Tuning a nanobody against a glutaredoxin-like protein

The starting design is a nanobody modelled against a glutaredoxin-like protein from Oceanobacillus, lying across a helix and the neighboring strand and loops. All structures here are computed, and so is every verdict on whether binding rises, falls or holds. Residues are numbered sequentially along each chain, without an antibody numbering scheme.

Target: MSKNNVWVYISEDNKDCERVLNLLDKKNVPYEVKNVTKHPENKKEMQKHGIYGTPATFIGDENNLILGYQEEKLNLMLGVLDKNYLLNTDADPDA

Starting nanobody: EVQLVESGGGVVQPGGSLRLSCVASRIISSLIYMAWYRQTPGNQRDWLATISSSGRTNYADSVKGRFTVSRDNAKNTVYLQMNSLRPEDTALYYCRDKTYGYWGQGTLVTVSS

The predicted pose of the binder on its target:
């Protein structure tokens, strides 16, 4: 699986879902949208992860989950992904 | 299934204006979280602007002040007014339904002298 894969479970008429998607767009992060209001298969998938509320944002893989609109955590996780890539390439003492 | 169809693209001189339209094939008035993106060959789609169902808008810094997104719910249509166009605005422009994740097919805008 790609470590840069981002997907978000969202519901209709949820302002926090809007806020997460806006943050991802402003950061120009590609993401997949999984609407749970009109797609019961997405709701079942989310609930199998033990998640019963939206938004639920996965960053990189299914182990990196952020529930709700947590701006600082979202910025940190998205920035840490980019920073860790840069640090790993720049901080290699053999490079 | 919802289909989105962009139109209004074309060739325009630098400094010119174009108005893009995105028409939904089904009624979307009970949604909607719509956005515009653009893409040049070999690159990812870049986000440009978002409009919510309440009419609240957000813009990328690269287009703020030059582009305006608007909507007409009676026509199931979202617009992108593009002013002061520059050669770097040349791209394939897409609308997206962010509530369900649908993409349009794109409309080409070419800005050349």
């Amino acid at each position: 699986m790609s470590k840069n894969n981002v997907w978000v479970y969202i519901s209709e008429d949820n302002k926090d879902c809007e806020r997460v998607l806006n943050l991802l767009d402003k950061k120009n992060v590609p993401y997949e949208v999984k609407n749970v209001t009109k797609h019961p298969e997405n709701k079942k998938e989310m609930q199998k992860h033990g998640i019963y509320g939206t938004p639920a944002t996965f960053i990189g893989d299914e182990n990196n989950l952020i529930l709700g609109y947590q701006e600082e955590k979202l910025n940190l996780m998205l920035g840490v992904l980019d920073k860790n890539y840069l640090l790993n390439t720049d901080a290699d003492p053999d490079a | 299934e919802v289909q989105l169809v962009e139109s209004g693209g074309g060739v325009v001189q630098p400094g010119g204006s174009l108005r893009l339209s995105c028409v939904a094939s089904r009624i979307i008035s009970s949604l909607i979280y719509m956005a515009w993106y653009r893409q040049t060959p070999g690159n990812q789609r870049d986000w440009l602007a978002t409009i919510s169902s309440s009419g609240r808008t957000n813009y990328a810094d690269s287009v703020k002040g030059r582009f305006t997104v608007s909507r007409d719910n009676a026509k199931n249509t979202v617009y992108l007014q593009m002013n002061s166009l520059r050669p770097e605005d040349t791209a394939l422009y897409y609308c997206r339904d962010k509530t369900y994740g649908y993409w349009g097919q794109g409309t080409l805008v070419t800005v050349s002298s």

Along the target's helix, the nanobody's Tyr33 rests against Glu18 and Leu21, while its framework residues Tyr37 and Trp47 meet Asp25. CDR3 runs from the helix toward the strand and loops, touching target residues that include Tyr31, Asn35 and Glu12. Each design below mutates the baseline, meaning the best nanobody so far, and is compared with it.

In which direction do Y33K and Y102Q together push binding?

Result: Sharply downward, by prediction. Tyr33 in CDR1 lies against the target's Glu18 and Leu21, and Tyr102 in CDR3 only grazes its His39. With both rings gone, the nanobody has no reliable placement. Losing the helix contact may matter, but the mutations cannot be judged separately.

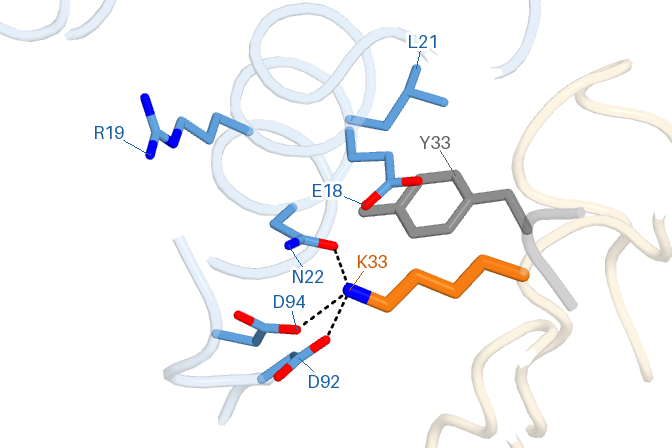
Y33K near target Glu18, Leu21 and Asn22, with the old side chain gray, the new one orange and target residues blue. Throughout, dashed lines are the polar contacts of just the one model drawn; only those that persist from model to model count as bonds in the text.

Should we worry that R96L might wreck binding?

Result: Yes, predicted binding worsens greatly. Arg96 in CDR3 leans on the target's Tyr31 and hydrogen-bonds to its backbone. Leucine is shorter and its side chain cannot donate that bond, which may be why no dependable binding arrangement emerges.

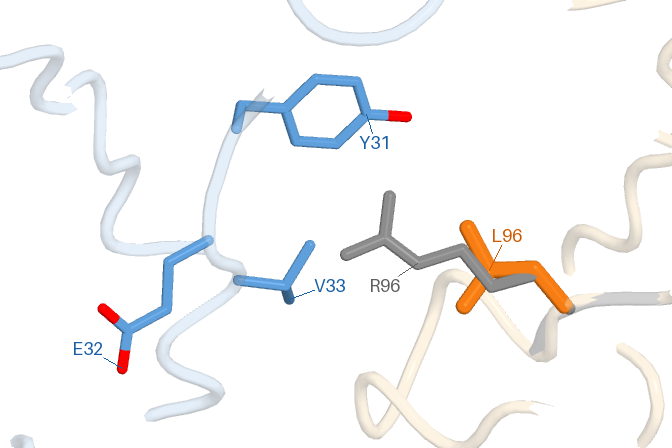
R96L laid onto the earlier design's pose, beside target Tyr31, Glu32 and Val33.

Is it true that Y33N with R96M leaves binding unaffected?

Result: No, it is expected to drop steeply. The pair removes the ring against the target's helix and the arginine that bonds to target Tyr31. Methionine has length but lacks arginine's hydrogen-bond donors. The modelled complex is uncertain, and either mutation could be responsible.

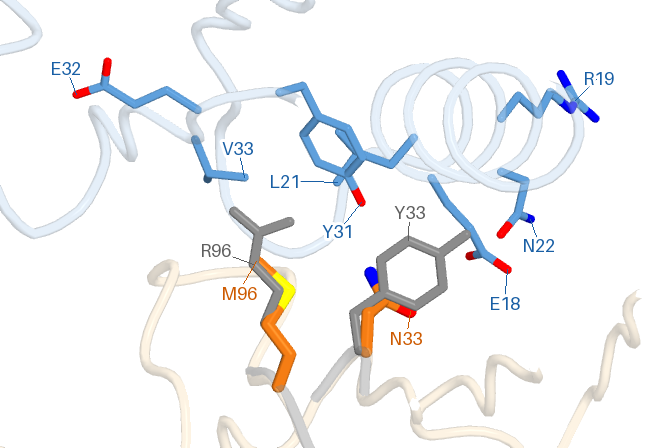
Y33N and R96M overlaid on the earlier pose, near target Glu18, Leu21 and Tyr31.

Does S30R compromise binding?

Result: No, it strengthens predicted binding. Ser30 in CDR1 has no consistent contact with the target, whereas arginine reaches a target loop and forms a salt bridge with Asp13. The gain probably comes from adding a charge pair without giving up an existing contact. S30R joins the baseline.

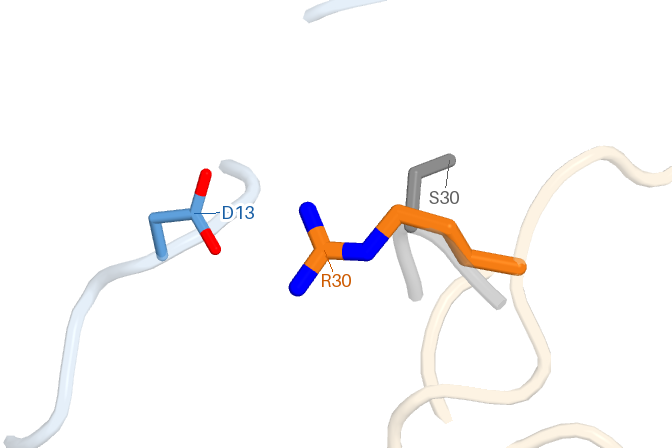
S30R and target Asp13.

Does the design with K98L and Y100A hold the target more tightly?

Result: Seemingly not; its modelled grip loosens drastically. In CDR3, Lys98 lies against target Leu21 and pairs with Asp25, while Tyr100 hydrogen-bonds to target Glu12 and rests on Asn35 and Lys38. Neither replacement has a polar side chain, and the nanobody finds no convincing position. The blame cannot be divided from this design alone.

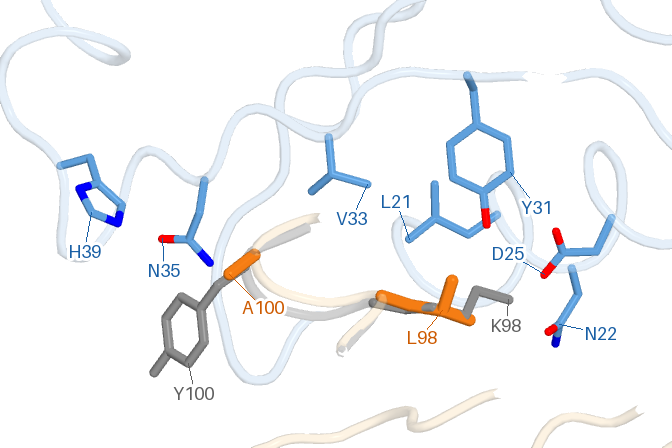
K98L and Y100A on the earlier pose, with target Leu21, Asp25, Asn35 and His39.

Does G101V cost us any binding?

Result: Yes, a great deal in the prediction. Gly101 in CDR3 just brushes the target's Val33, and the valine design cannot be placed with confidence. So faint a contact explains little. The loop may need glycine's small size or its unusual backbone freedom.

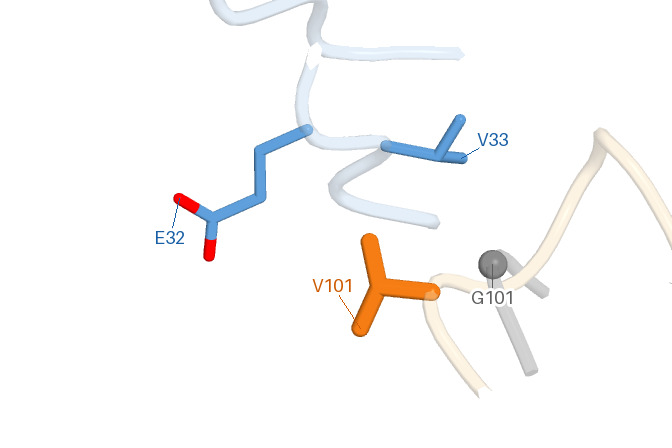
G101V superimposed on the earlier pose, next to target Glu32 and Val33.

Which way does K98Y move binding?

Result: Far downward, as computed. Tyrosine could in principle cover target Leu21 as the lysine's carbon chain does, but it cannot form the salt bridge with Asp25. No trustworthy complex appears, suggesting that the charge matters.

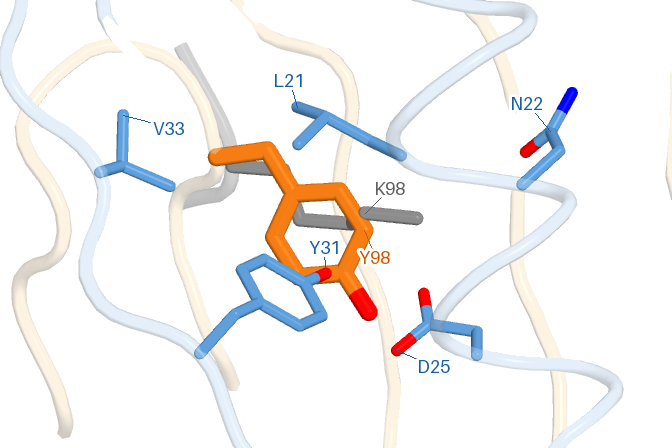
K98Y set onto the earlier pose, among target Leu21, Asn22, Asp25 and Tyr31.

Is there reason to fear that Y100N will damage binding?

Result: No, it should enhance it, according to the prediction. The tyrosine's hydrogen bond to target Glu12 and its packing against Asn35 and Lys38 give way to a hydrogen bond from Asn100 to target Asn35. Elsewhere, the nanobody's Tyr33 gains a bond to the backbone of target Asn14. A compact polar residue may let the loops settle better against this polar patch. Y100N is carried forward.

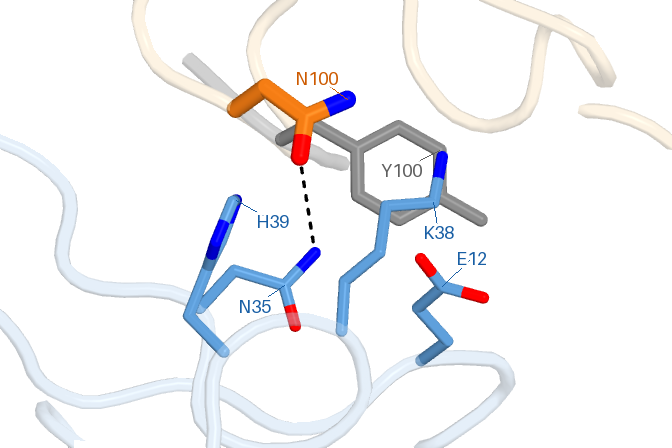
Y100N with target Glu12, Asn35, Lys38 and His39.

Would binding be unchanged by K98I?

Result: No, predicted binding falls a long way. In the current baseline, Lys98 also hydrogen-bonds to target Asn22. Isoleucine keeps the contact with Leu21 and touches Tyr31, but loses both that bond and the Asp25 salt bridge. The nanobody's Tyr37 also gives up its packing against target Asp25 and its bond to Tyr31. New contacts elsewhere, including Asn100 bonding to target Lys38, apparently do not compensate.

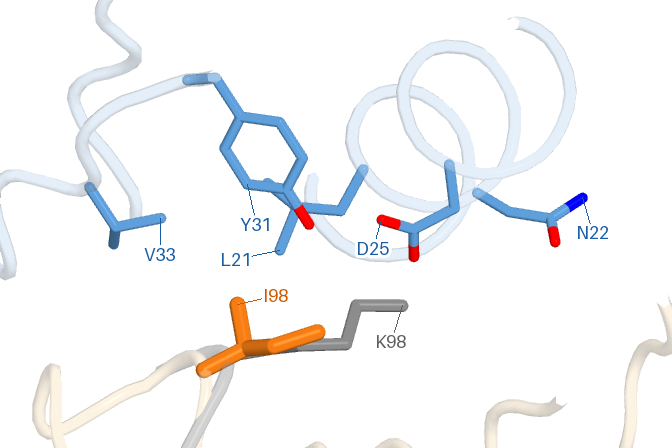
K98I amid target Leu21, Asn22, Asp25 and Tyr31.

Is binding compromised by R56E with G101L?

Result: Yes, severely, in the model. Arg56 in CDR2 sits near the like-charged target Lys15 but forms a salt bridge with Glu18. Glutamate reverses both charge relationships, while leucine adds bulk beside target Val33. The resulting placement is unreliable. The earlier valine result makes position 101 a suspect, though this pair does not isolate it.

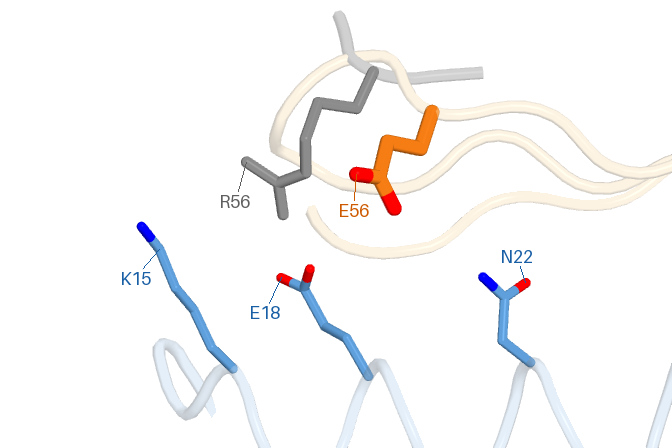
R56E near target Lys15, Glu18 and Asn22.

Do R96L and G101Y give a tighter hold?

Result: Seemingly not; the predicted hold is much weaker, with no clear docking position. The design removes the arginine's bond to target Tyr31 and puts a large ring where glycine skims Val33. R96L was already very damaging alone, so this says little about the tyrosine.

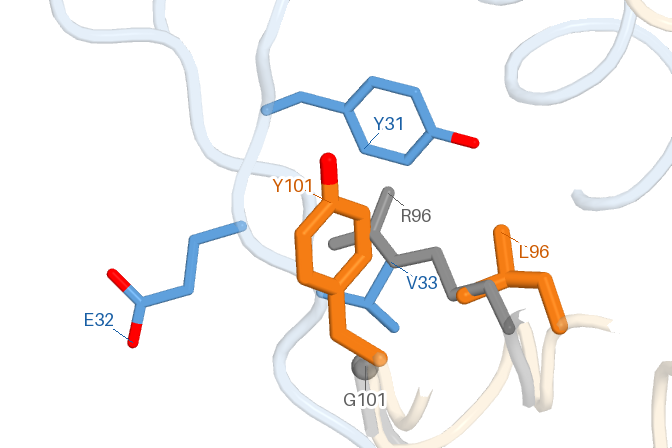
R96L and G101Y beside target Tyr31, Glu32 and Val33.

Do we pay anything in binding for S52R?

Result: Yes, some predicted binding is lost. Ser52 in CDR2 makes only glancing contact with target Glu18. Arginine forms a salt bridge there, but the nanobody's Arg56 loses its own bridge to that glutamate. Although Arg30 gains one with target Glu12, the design fares worse, perhaps because neighboring arginines compete for the same partner.

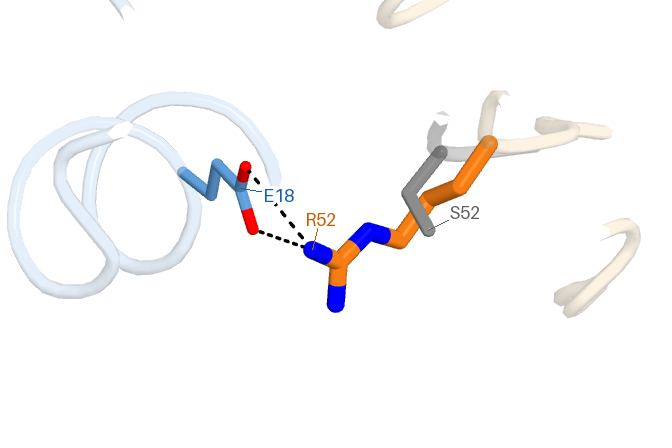
S52R and target Glu18.

Where do K98E and T99Q take binding?

Result: Steeply downward, by calculation. Glutamate at 98 brings a negative charge to the site facing target Asp25, where repulsion is likely. Glutamine replaces CDR3's Thr99, which nestles against target Glu12 and bonds through its backbone to Asn35. The model settles on no credible complex, and the effect of T99Q alone remains unknown.

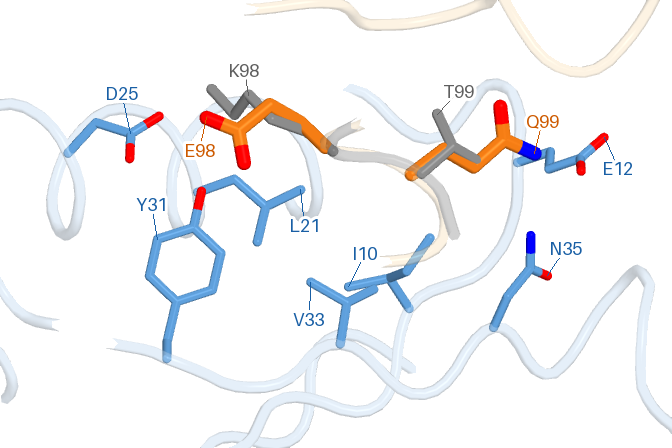
K98E and T99Q placed on the earlier pose, with target Glu12, Leu21, Asp25 and Asn35.

Should G101M make us nervous about binding?

Result: Yes, binding is predicted to be far worse, and the nanobody's position becomes doubtful. Flexible, unbranched methionine fails beside target Val33 just as valine does. That suggests a need for glycine itself, beyond any problem with branching.

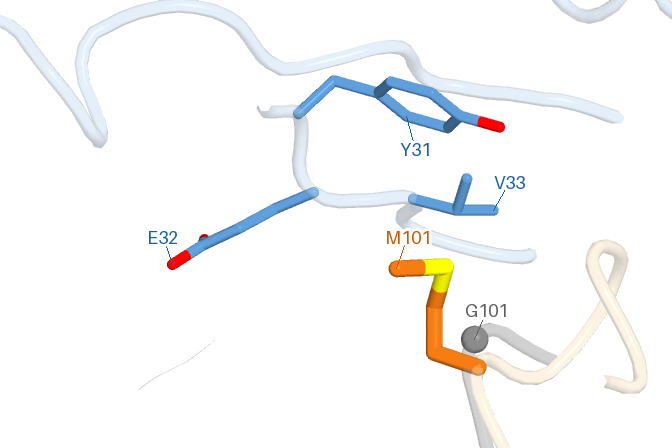
G101M alongside target Tyr31, Glu32 and Val33.

Is it true that Y33L with G55S makes no difference to binding?

Result: No, computed binding rises. Leu33 keeps the tyrosine's packing against target Glu18 but drops its hydrogen bond to the Asn14 backbone. Position 55 in CDR2 has no lasting target contact as either glycine or serine. These contacts do not explain the gain, and neither mutation can claim it alone. Both enter the baseline.

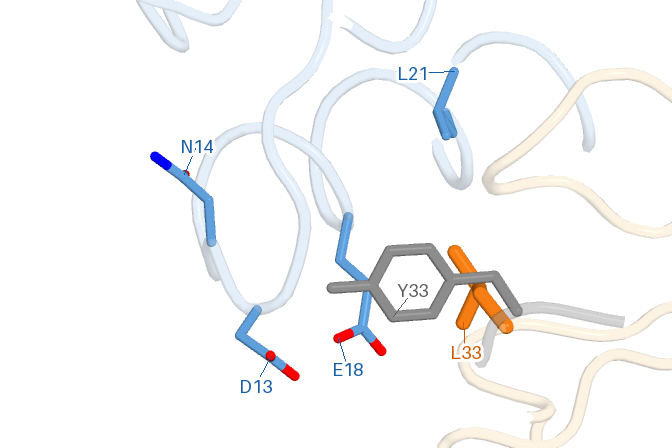
Y33L near target Asp13, Asn14, Glu18 and Leu21.

Does K98M undermine binding?

Result: Yes, heavily, in the prediction. Methionine resembles lysine in shape and might suit target Leu21, but lacks the charged tip that engages Asn22 and Asp25. The design has no well-defined placement, further evidence that a long carbon chain is not enough here.

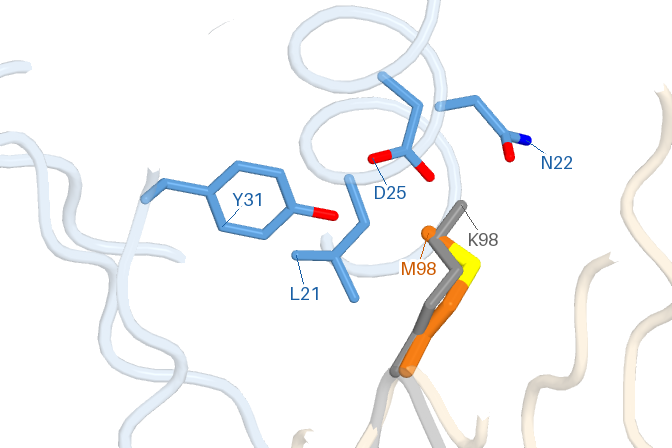
K98M with target Leu21, Asn22, Asp25 and Tyr31.

Does the R96Y design grip more firmly?

Result: Seemingly not; its predicted grip slackens greatly. Arg96 now bonds to both the backbone and side chain of target Tyr31 while lying against it. Tyrosine only brushes Tyr31 and Val33, and the nanobody's Tyr37 again loses its bond to target Tyr31 and its packing against Asp25. Trp47 and Thr50 gain bonds to that aspartate, and Asp46 to target Asn28, but these seem poor substitutes.

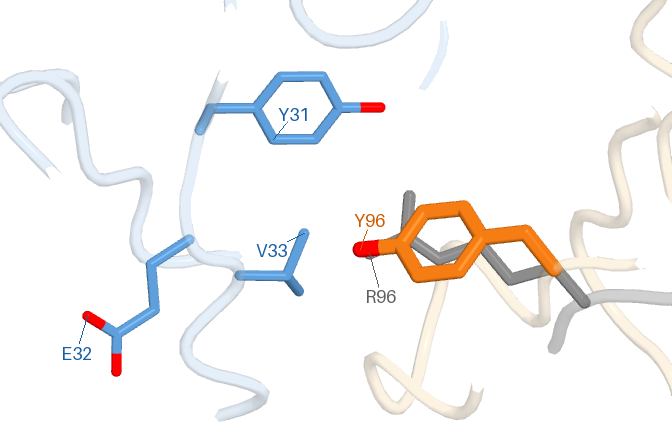
R96Y next to target Tyr31, Glu32 and Val33.

Does R56Q cost anything in binding?

Result: No, predicted binding holds about level. The salt bridge with target Glu18 disappears, and glutamine makes only light contact with Lys15. Perhaps that bridge contributes little, or removing a positive charge near the lysine offsets its loss. The baseline keeps Arg56.

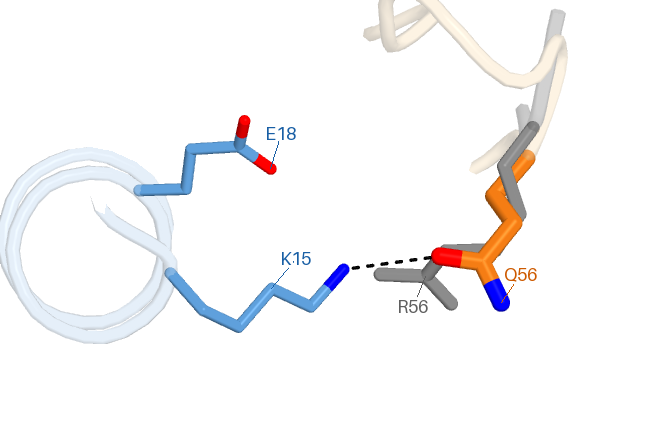
R56Q with target Lys15 and Glu18.

The best design overall carries S30R, Y33L, G55S and Y100N. It is predicted to bind far better than the starting nanobody, and its modelled interface is confident.

Final nanobody: EVQLVESGGGVVQPGGSLRLSCVASRIISRLILMAWYRQTPGNQRDWLATISSSSRTNYADSVKGRFTVSRDNAKNTVYLQMNSLRPEDTALYYCRDKTNGYWGQGTLVTVSS

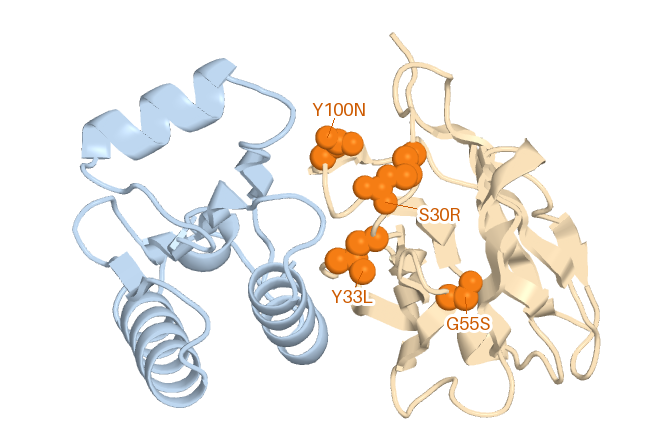
The final complex, with the target pale blue, the nanobody pale orange and the side chains that differ from the start as orange spheres.

The predictions favor a binder that preserves its CDR3 core: Arg96 bonding to target Tyr31, Lys98 lying along Leu21 with its charge at Asn22 and Asp25, and glycine at 101 beside Val33. Every design altering one of these positions fares far worse, so avoid hydrophobic or aromatic swaps at 96 and 98 and added bulk at 101. The framework's Tyr37 and Trp47 also meet the target around Asp25, although neither was mutated.

Around that core, the predictions favor arginine at 30 to reach target Asp13 and a compact polar asparagine at 100 to bond with target Asn35. Leucine at 33 fits against target Glu18, with the caveat that it was tried only alongside Ser55. Position 56 accepts arginine or glutamine, but an extra arginine at 52 next to Arg56 is best avoided. Positive charge appears most useful where it finds an acidic partner of its own.